# Mutating a nanobody against a helical face of rubrerythrin

The surface covered by this nanobody was an almost entirely helical face of rubrerythrin from Spirochaetota, where hydrophobic side chains lay among charged and polar ones. All structures and outcomes described here were computed, and none was measured in an experiment.

Target sequence, possibly a single domain: MDFIDVAILMEIEGENFYRDLILKTSNAGLKSILTMLADDEVKHRILFEKMKKSEKIEITISQTGIKAIEIFKEENKNDFIKSINQIQVYESVLKLEKESIDLYTAEVNKANNATQKEVIISIINEEKKHYELIEYIIDLVSKPQRWVEHAEFTIKEEY

Starting nanobody: QVQLVESGGGLVQAGGSLRLSCAASGRTDDISVMGWFRQAPGKEREFVAAIYLATDYTYYADSVKGRFTISRDNAKNTVYLQMNSLKPEDTAVYYCAARLLGGFGIFNEENYYWGQGTQVTVSS

Folding the sequences together gives this model.
Amino acid sequence: MDFIDVAILMEIEGENFYRDLILKTSNAGLKSILTMLADDEVKHRILFEKMKKSEKIEITISQTGIKAIEIFKEENKNDFIKSINQIQVYESVLKLEKESIDLYTAEVNKANNATQKEVIISIINEEKKHYELIEYIIDLVSKPQRWVEHAEFTIKEEY
Amino acid sequence: QVQLVESGGGLVQAGGSLRLSCAASGRTDDISVMGWFRQAPGKEREFVAAIYLATDYTYYADSVKGRFTISRDNAKNTVYLQMNSLKPEDTAVYYCAARLLGGFGIFNEENYYWGQGTQVTVSS
């Protein structure tokens, strides 16, 4: 099974995690965040499918991180945090995101095609933002005092 | 805590068809993937097909693509494997498998609960 086939399966697993959480979540803001995460995984799968078919690819930058921050600022803290259930599923998707990042990073060093490298790097950057967002949600369950004042998820990765 | 009961196995001539069923009970709300593996005598168990329950995405082993179809009945917690154009090399014990939320790696057998298996025999 080659890299692109494995990558497609990893993105399918990620979308499935997020869609399952959506079905079990009642808070509208959290549903919106999970929906954007699932749609990003679909975008990534399509990019890998186009790479497999040697089709032309245009890279677009996800707005998920920025929009998630806006949702956190507008949501009621207590209602949002109480709506977080299935924490073990969030922990599993965090692990999946890390494994995707590691797998895709190893592949970037082997890629012969500059365009393919750029696409994989863009996906890695989005998966890192997913990781930080999910990690923040997990932290809110145990550390609700971190609400909003720690909403800048992307600062460290740009360094 | 998940129980799986397969049915529908049997003897069929090459080129024929069979439909396998698997009914899940117990902690069915926590199931994320259902699928089928098979084991021929003297061989390791191998992946056949799976369906992701939140998205209905299906995945097939290369050896069965175009011949086998996995589907499910949401109301009955049941998954089906329609096997067409059967070949003698499809002869095996077919196991239903279910993976709970929290596992990943569709080929990773340690993440699955297993049925008892049902024998499929394809004569030449």
């Amino acid at each position: 099974m080659d890299f692109i086939d494995v990558a497609i399966l990893m993105e399918i697993e990620g979308e499935n995690f997020y869609r399952d959480l959506i079905l079990k979540t009642s808070n509208a803001g959290l549903k919106s965040i999970l929906t954007m995460l699932a749609d990003d995984e679909v975008k990534h799968r399509i990019l890998f499918e186009k790479m497999k078919k040697s089709e032309k690819i245009e890279i677009t930058i996800s707005q998920t991180g920025i929009k998630a921050i806006e949702i956190f600022k507008e949501e009621n803290k207590n209602d949002f945090i109480k709506s977080i259930n299935q924490i073990q599923v969030y922990e599993s998707v965090l692990k999946l995101e890390k494994e995707s990042i590691d797998l895709y990073t190893a592949e970037v060093n082997k890629a012969n095609n500059a365009t393919q490298k750029e696409v994989i790097i863009s996906i890695i950057n989005e998966e890192k933002k997913h990781y930080e967002l999910i990690e923040y949600i997990i932290d809110l369950v145990s550390k609700p005092q971190r609400w909003v004042e720690h909403a800048e998820f992307t600062i460290k990765e740009e360094y | 805590q998940v129980q799986l009961v397969e049915s529908g196995g049997g003897l069929v001539q090459a080129g024929g068809s069979l439909r396998l069923s698997c009914a899940a009970s117990g902690r069915t709300d926590d199931i994320s993937v259902m699928g089928w593996f098979r084991q021929a005598p003297g061989k390791e168990r191998e992946f056949v097909a799976a369906i992701y329950l939140a998205t209905d995405y299906t995945y097939y082993a290369d050896s069965v693509k175009g011949r086998f179809t996995i589907s499910r009945d949401n109301a009955k917690n049941t998954v089906y494997l329609q096997m067409n154009s059967l070949k003698p090399e499809d002869t095996a014990v077919y196991y239903c498998a279910a993976r709970l939320l929290g596992g990943f790696g569709i080929f990773n057998e340690e993440n699955y609960y297993w049925g008892q298996g049902t024998q499929v025999t394809v004569s030449s």

Residues are numbered sequentially along each chain, not by an antibody scheme. Each candidate was made from the current lead, the best design up to that point, and compared with it. Mutations always refer to the nanobody.

## G103T

G103, in CDR3, only grazed target F17. Threonine brought a predicted gain, and the candidate became the current lead. T103 was just as peripheral, although neighboring F104 now reached target E13. A small adjustment of the loop may have helped, but the contacts gave no clear explanation.

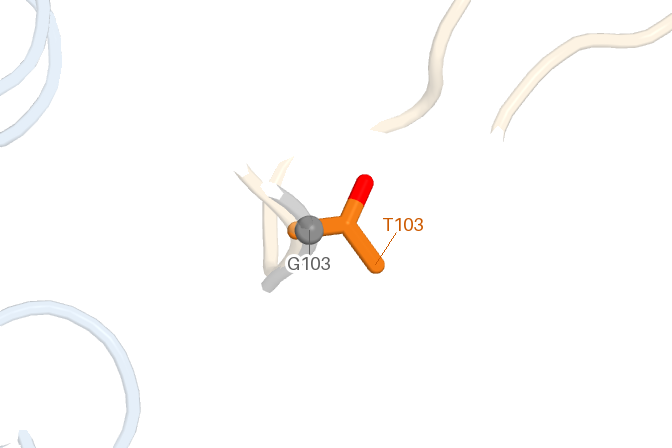
G103T, with no target residue near enough to draw; close-ups show the old side chain in gray, the new in orange and target residues in blue. Only one of the repeated predictions is pictured each time, with dashes for its possible hydrogen bonds; the text goes by what most predictions agree on, which may be fewer bonds.

## R99H

R99, in CDR3, formed a salt bridge with target E13. With histidine the prediction was essentially unchanged, and the lead kept arginine. H99 had no lasting contact, and F104 lost touch with target E13, F17 and K95. New contacts from binder S32, A54 and T55 to target N16 may have compensated.

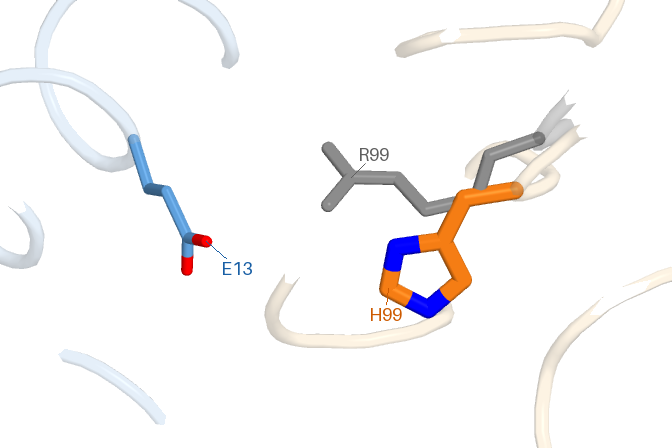
R99H beside target E13.

## F104V

The CDR3 ring of F104 lay against target E13, F17, K95, L96 and E99. Valine caused a large predicted loss and was discarded. The candidate could not be placed reliably on the target, probably because so short a side chain could not span the patch the ring had covered.

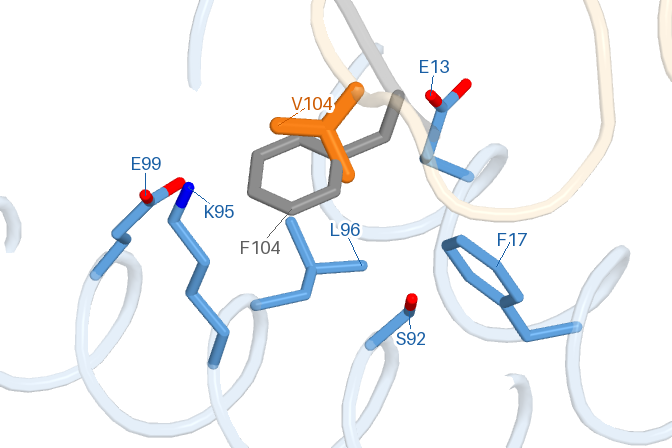
F104V with target E13, F17, S92, K95, L96 and E99.

## L53F

L53, in CDR2, scarcely brushed target N16. The phenylalanine candidate came out far behind in the prediction, with no dependable binding mode, and leucine stayed. Target contacts did not explain this; the ring may have disturbed the shape of CDR2 itself.

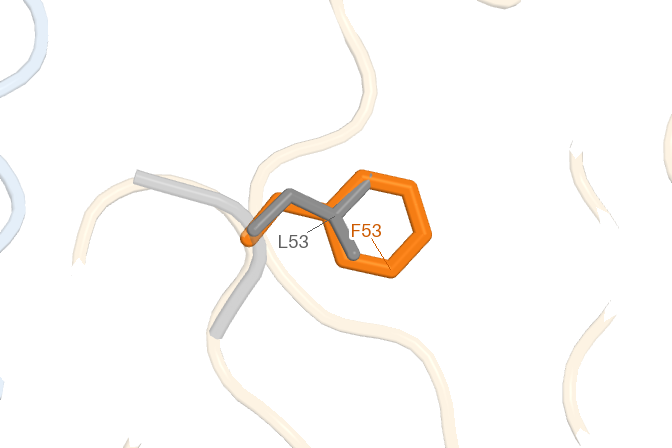
L53F, with no target residue close enough to be shown.

## Y57F

Y57, in CDR2, rested against target I12. Removing its hydroxyl gave a large predicted loss, so the lead was retained. The model found no convincing placement for the candidate. A polar tip may have mattered here, although the tyrosine had shown no hydrogen bond to the target.

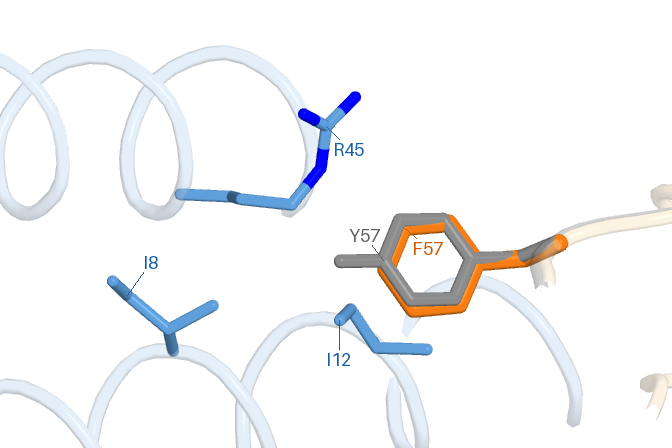
Y57F laid onto the earlier design's pose, with target I8, I12 and R45.

## L101I, I106L and F107L

These mutations all fell in CDR3. L101 touched target F17, D20 and V89, the backbone of I106 hydrogen-bonded to target E13, and F107 leaned on target M1 and L9. Together they produced a large predicted gain, and all three entered the lead.

I101 retained D20 and V89 but not F17. L106 kept the backbone bond and added contact with L9, while L107 made no steady contact. In CDR1, S32 gained hydrogen bonds to target N16 and D20. The reshaped hydrophobic side chains may have seated the nanobody better, but no single mutation could be credited.

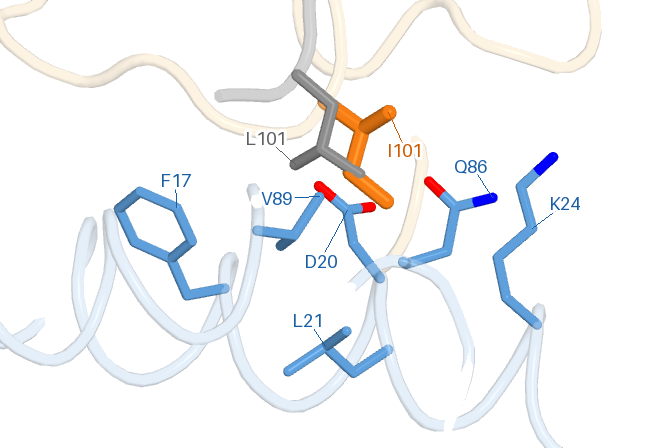
L101I with target F17, D20, L21, K24, Q86 and V89.

## Y57Q

Y57 still lay against target I12. With glutamine in its place, the candidate came out far ahead in the prediction and took over as the current lead.

Q57 preserved the I12 contact and hydrogen-bonded to target N16. Binder T55 also gained a bond to N16 while losing target E15, and S32 gave up its own N16 bond. Glutamine seemed to suit a mixed site, offering methylene groups to the hydrophobic isoleucine and an amide to the asparagine. Phenylalanine had offered no such polar group.

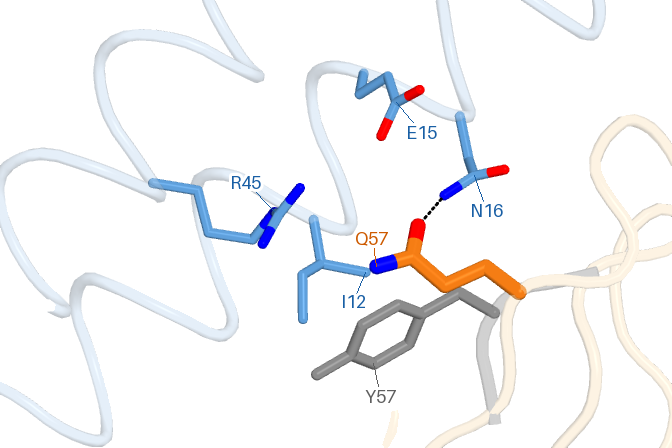
Y57Q with target I12, E15, N16 and R45.

## Y52N, T55H and T103V

In CDR2, Y52 covered target I12, E13 and N16 and hydrogen-bonded to E13, while T55 bonded to N16 and touched target R19. T103 in CDR3 merely skimmed target F17. The combination was rejected after a large predicted loss, with no trustworthy arrangement of the complex. Losing the tyrosine ring was a plausible cause, but the three effects could not be separated.

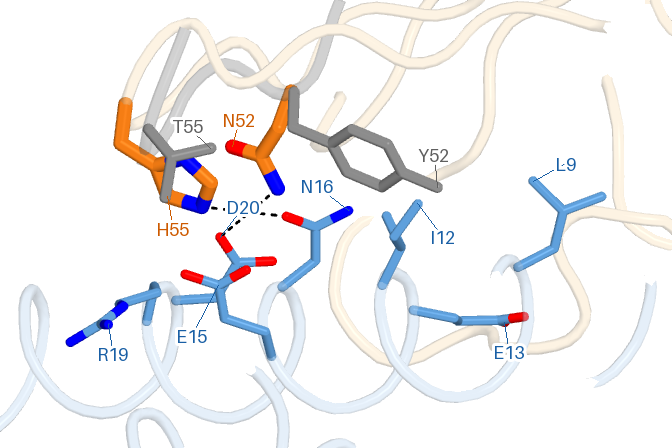
Y52N and T55H with target L9, I12, E13, E15, N16, R19 and D20.

## Y52Q

Here Y52, with its contacts to target I12, E13 and N16, was changed alone. Glutamine fell far behind in the prediction, and tyrosine remained. The candidate's position on the target became uncertain. An amide can form hydrogen bonds, but it probably could not replace the broad, rigid face of the ring.

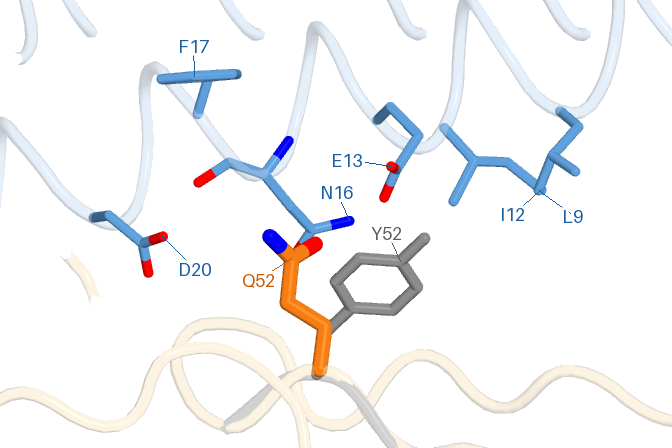
Y52Q overlaid on the earlier design's pose, with target L9, I12, E13, N16, F17 and D20.

## T103G

This mutation returned T103, at the fringe of target F17, to the original glycine. The prediction hardly moved, and the lead kept threonine. Glycine made the same faint contact, suggesting that the earlier benefit of threonine was modest or depended on surrounding residues that had since changed.

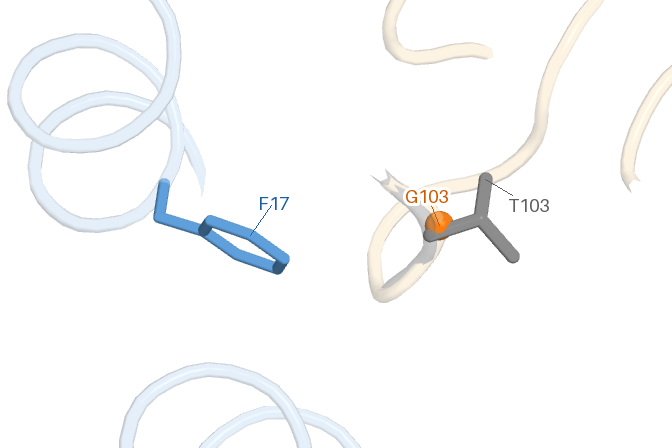
T103G near target F17.

## A54I

The methyl group of A54, in CDR2, touched target R19. Isoleucine led to a large predicted loss and was not kept.

I54 reached target R19, D20 and L23, and binder L107 picked up target M1. However, CDR1 lost the D29 backbone bond and D30 salt bridge to target K24, along with the S32 bond to D20. The added bulk probably nudged CDR1 away from the helix, so extra local contact came at the cost of polar interactions elsewhere.

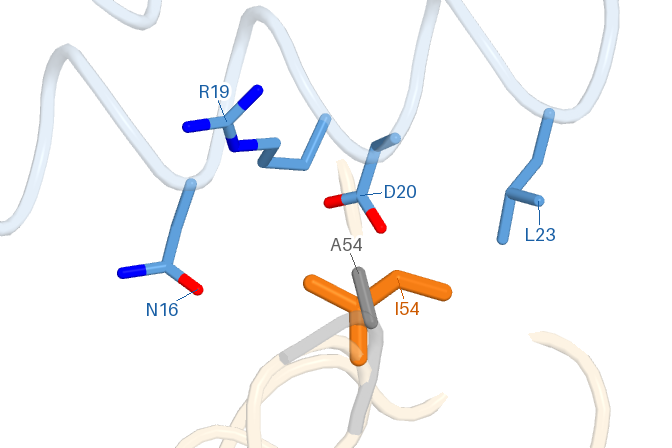
A54I with target N16, R19, D20 and L23.

## T103L

T103 had only marginal contact with target F17. Leucine yielded neither a predicted gain nor a loss, leaving the lead as it was. Even this longer side chain just grazed F17, which suggested that the position had little to grip.

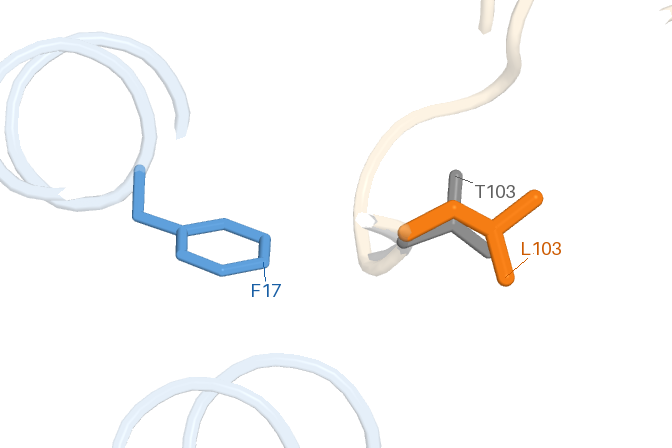
T103L alongside target F17.

## S32T

S32, in CDR1, hydrogen-bonded to target D20. The threonine candidate came out about level in the prediction, so serine was retained. T32 leaned against D20 without the hydrogen bond, and that contact may have made up for it.

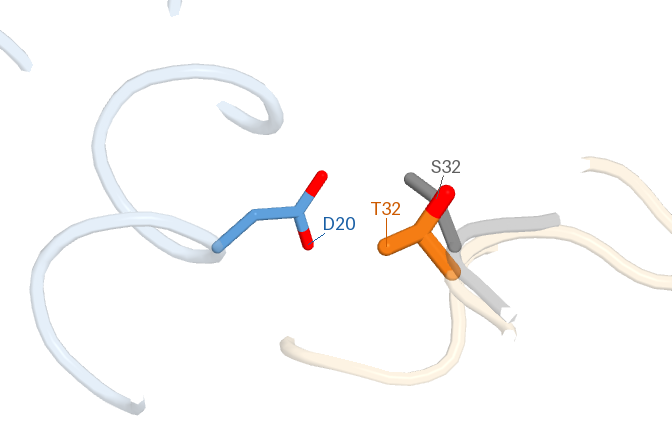
S32T next to target D20.

## I101Y

I101, in CDR3, nestled against target D20, K24 and V89. A large predicted loss followed its replacement by tyrosine, and isoleucine stayed. No reliable complex emerged. Since both leucine and isoleucine had been accommodated here, the longer, rigid ring was probably too big for the space.

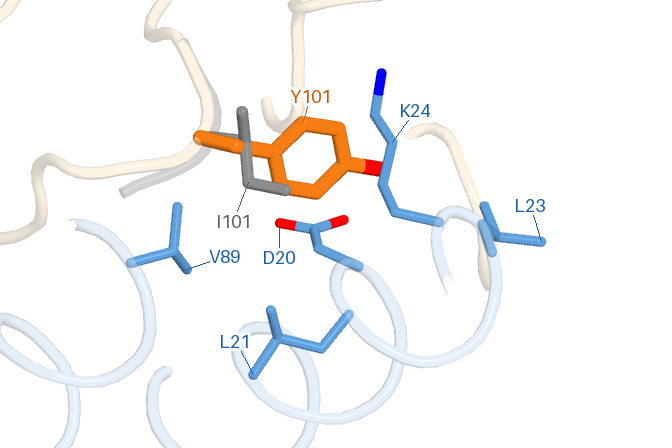
I101Y placed on the earlier design's pose, with target D20, L21, L23, K24 and V89.

## Y52E

Y52 lay across target I12, E13 and N16, hydrogen-bonding to E13. Glutamate came out far behind in the prediction and was dropped, with no well-defined binding mode. A negative charge beside E13 may have been repelled, but neutral glutamine had also fared badly, so the missing ring was the likelier shared cause.

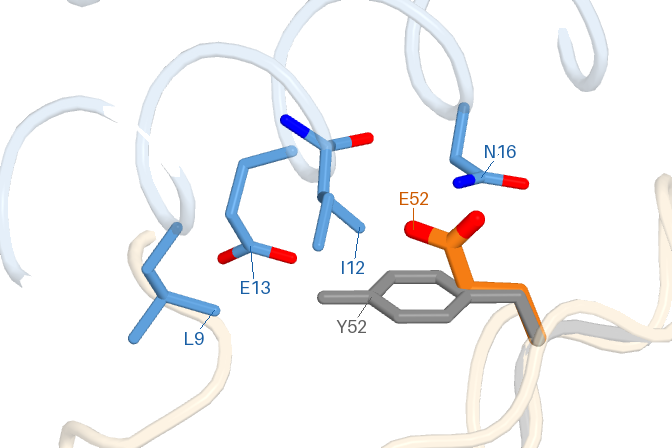
Y52E superimposed on the earlier design's pose, with target L9, I12, E13 and N16.

## The final design

The best design was the Y57Q candidate, which also carried L101I, G103T, I106L and F107L. It came out far ahead of the starting nanobody in the prediction, with a confidently modelled interface.

Final sequence: QVQLVESGGGLVQAGGSLRLSCAASGRTDDISVMGWFRQAPGKEREFVAAIYLATDQTYYADSVKGRFTISRDNAKNTVYLQMNSLKPEDTAVYYCAARLIGTFGLLNEENYYWGQGTQVTVSS

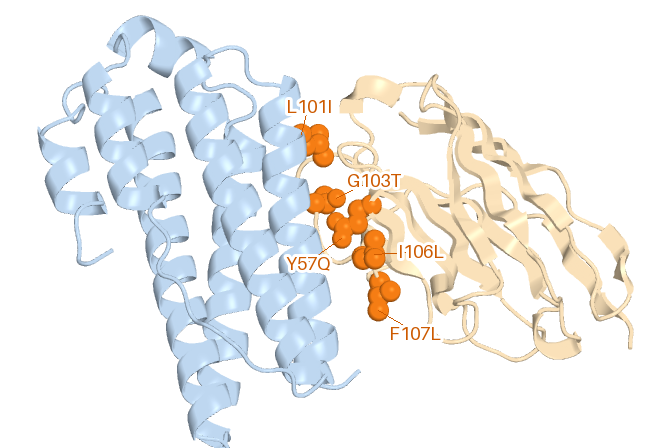
The final complex, with the target in pale blue, the binder in pale orange and side chains that differ from the start as orange spheres.

## What this target wants from a binder

The predictions favored two aromatic anchors on the binder: Y52 over target I12, E13 and N16, and F104 against target F17, K95, L96 and E99. At position 57 they preferred glutamine, which touched target I12 while bonding to N16, a partner it shared with binder T55. Branched aliphatic side chains suited positions 101 and 106, near target V89 and L9 respectively, although I101 and L106 were only introduced together with L107.

Polar contacts completed the modelled interface. Target E13 engaged binder R99 and the backbones of G105 and L106, while CDR1 held target D20 and K24. Positions 32, 99 and 103 tolerated the substitutions tried, with threonine's advantage at 103 seen only early on.

The predictions argued against shrinking either aromatic anchor, putting phenylalanine at 57, or adding bulk at 53, 54 or 101. They favored keeping alanine at 54 and preserving the CDR1 bonds over enlarging that one contact patch.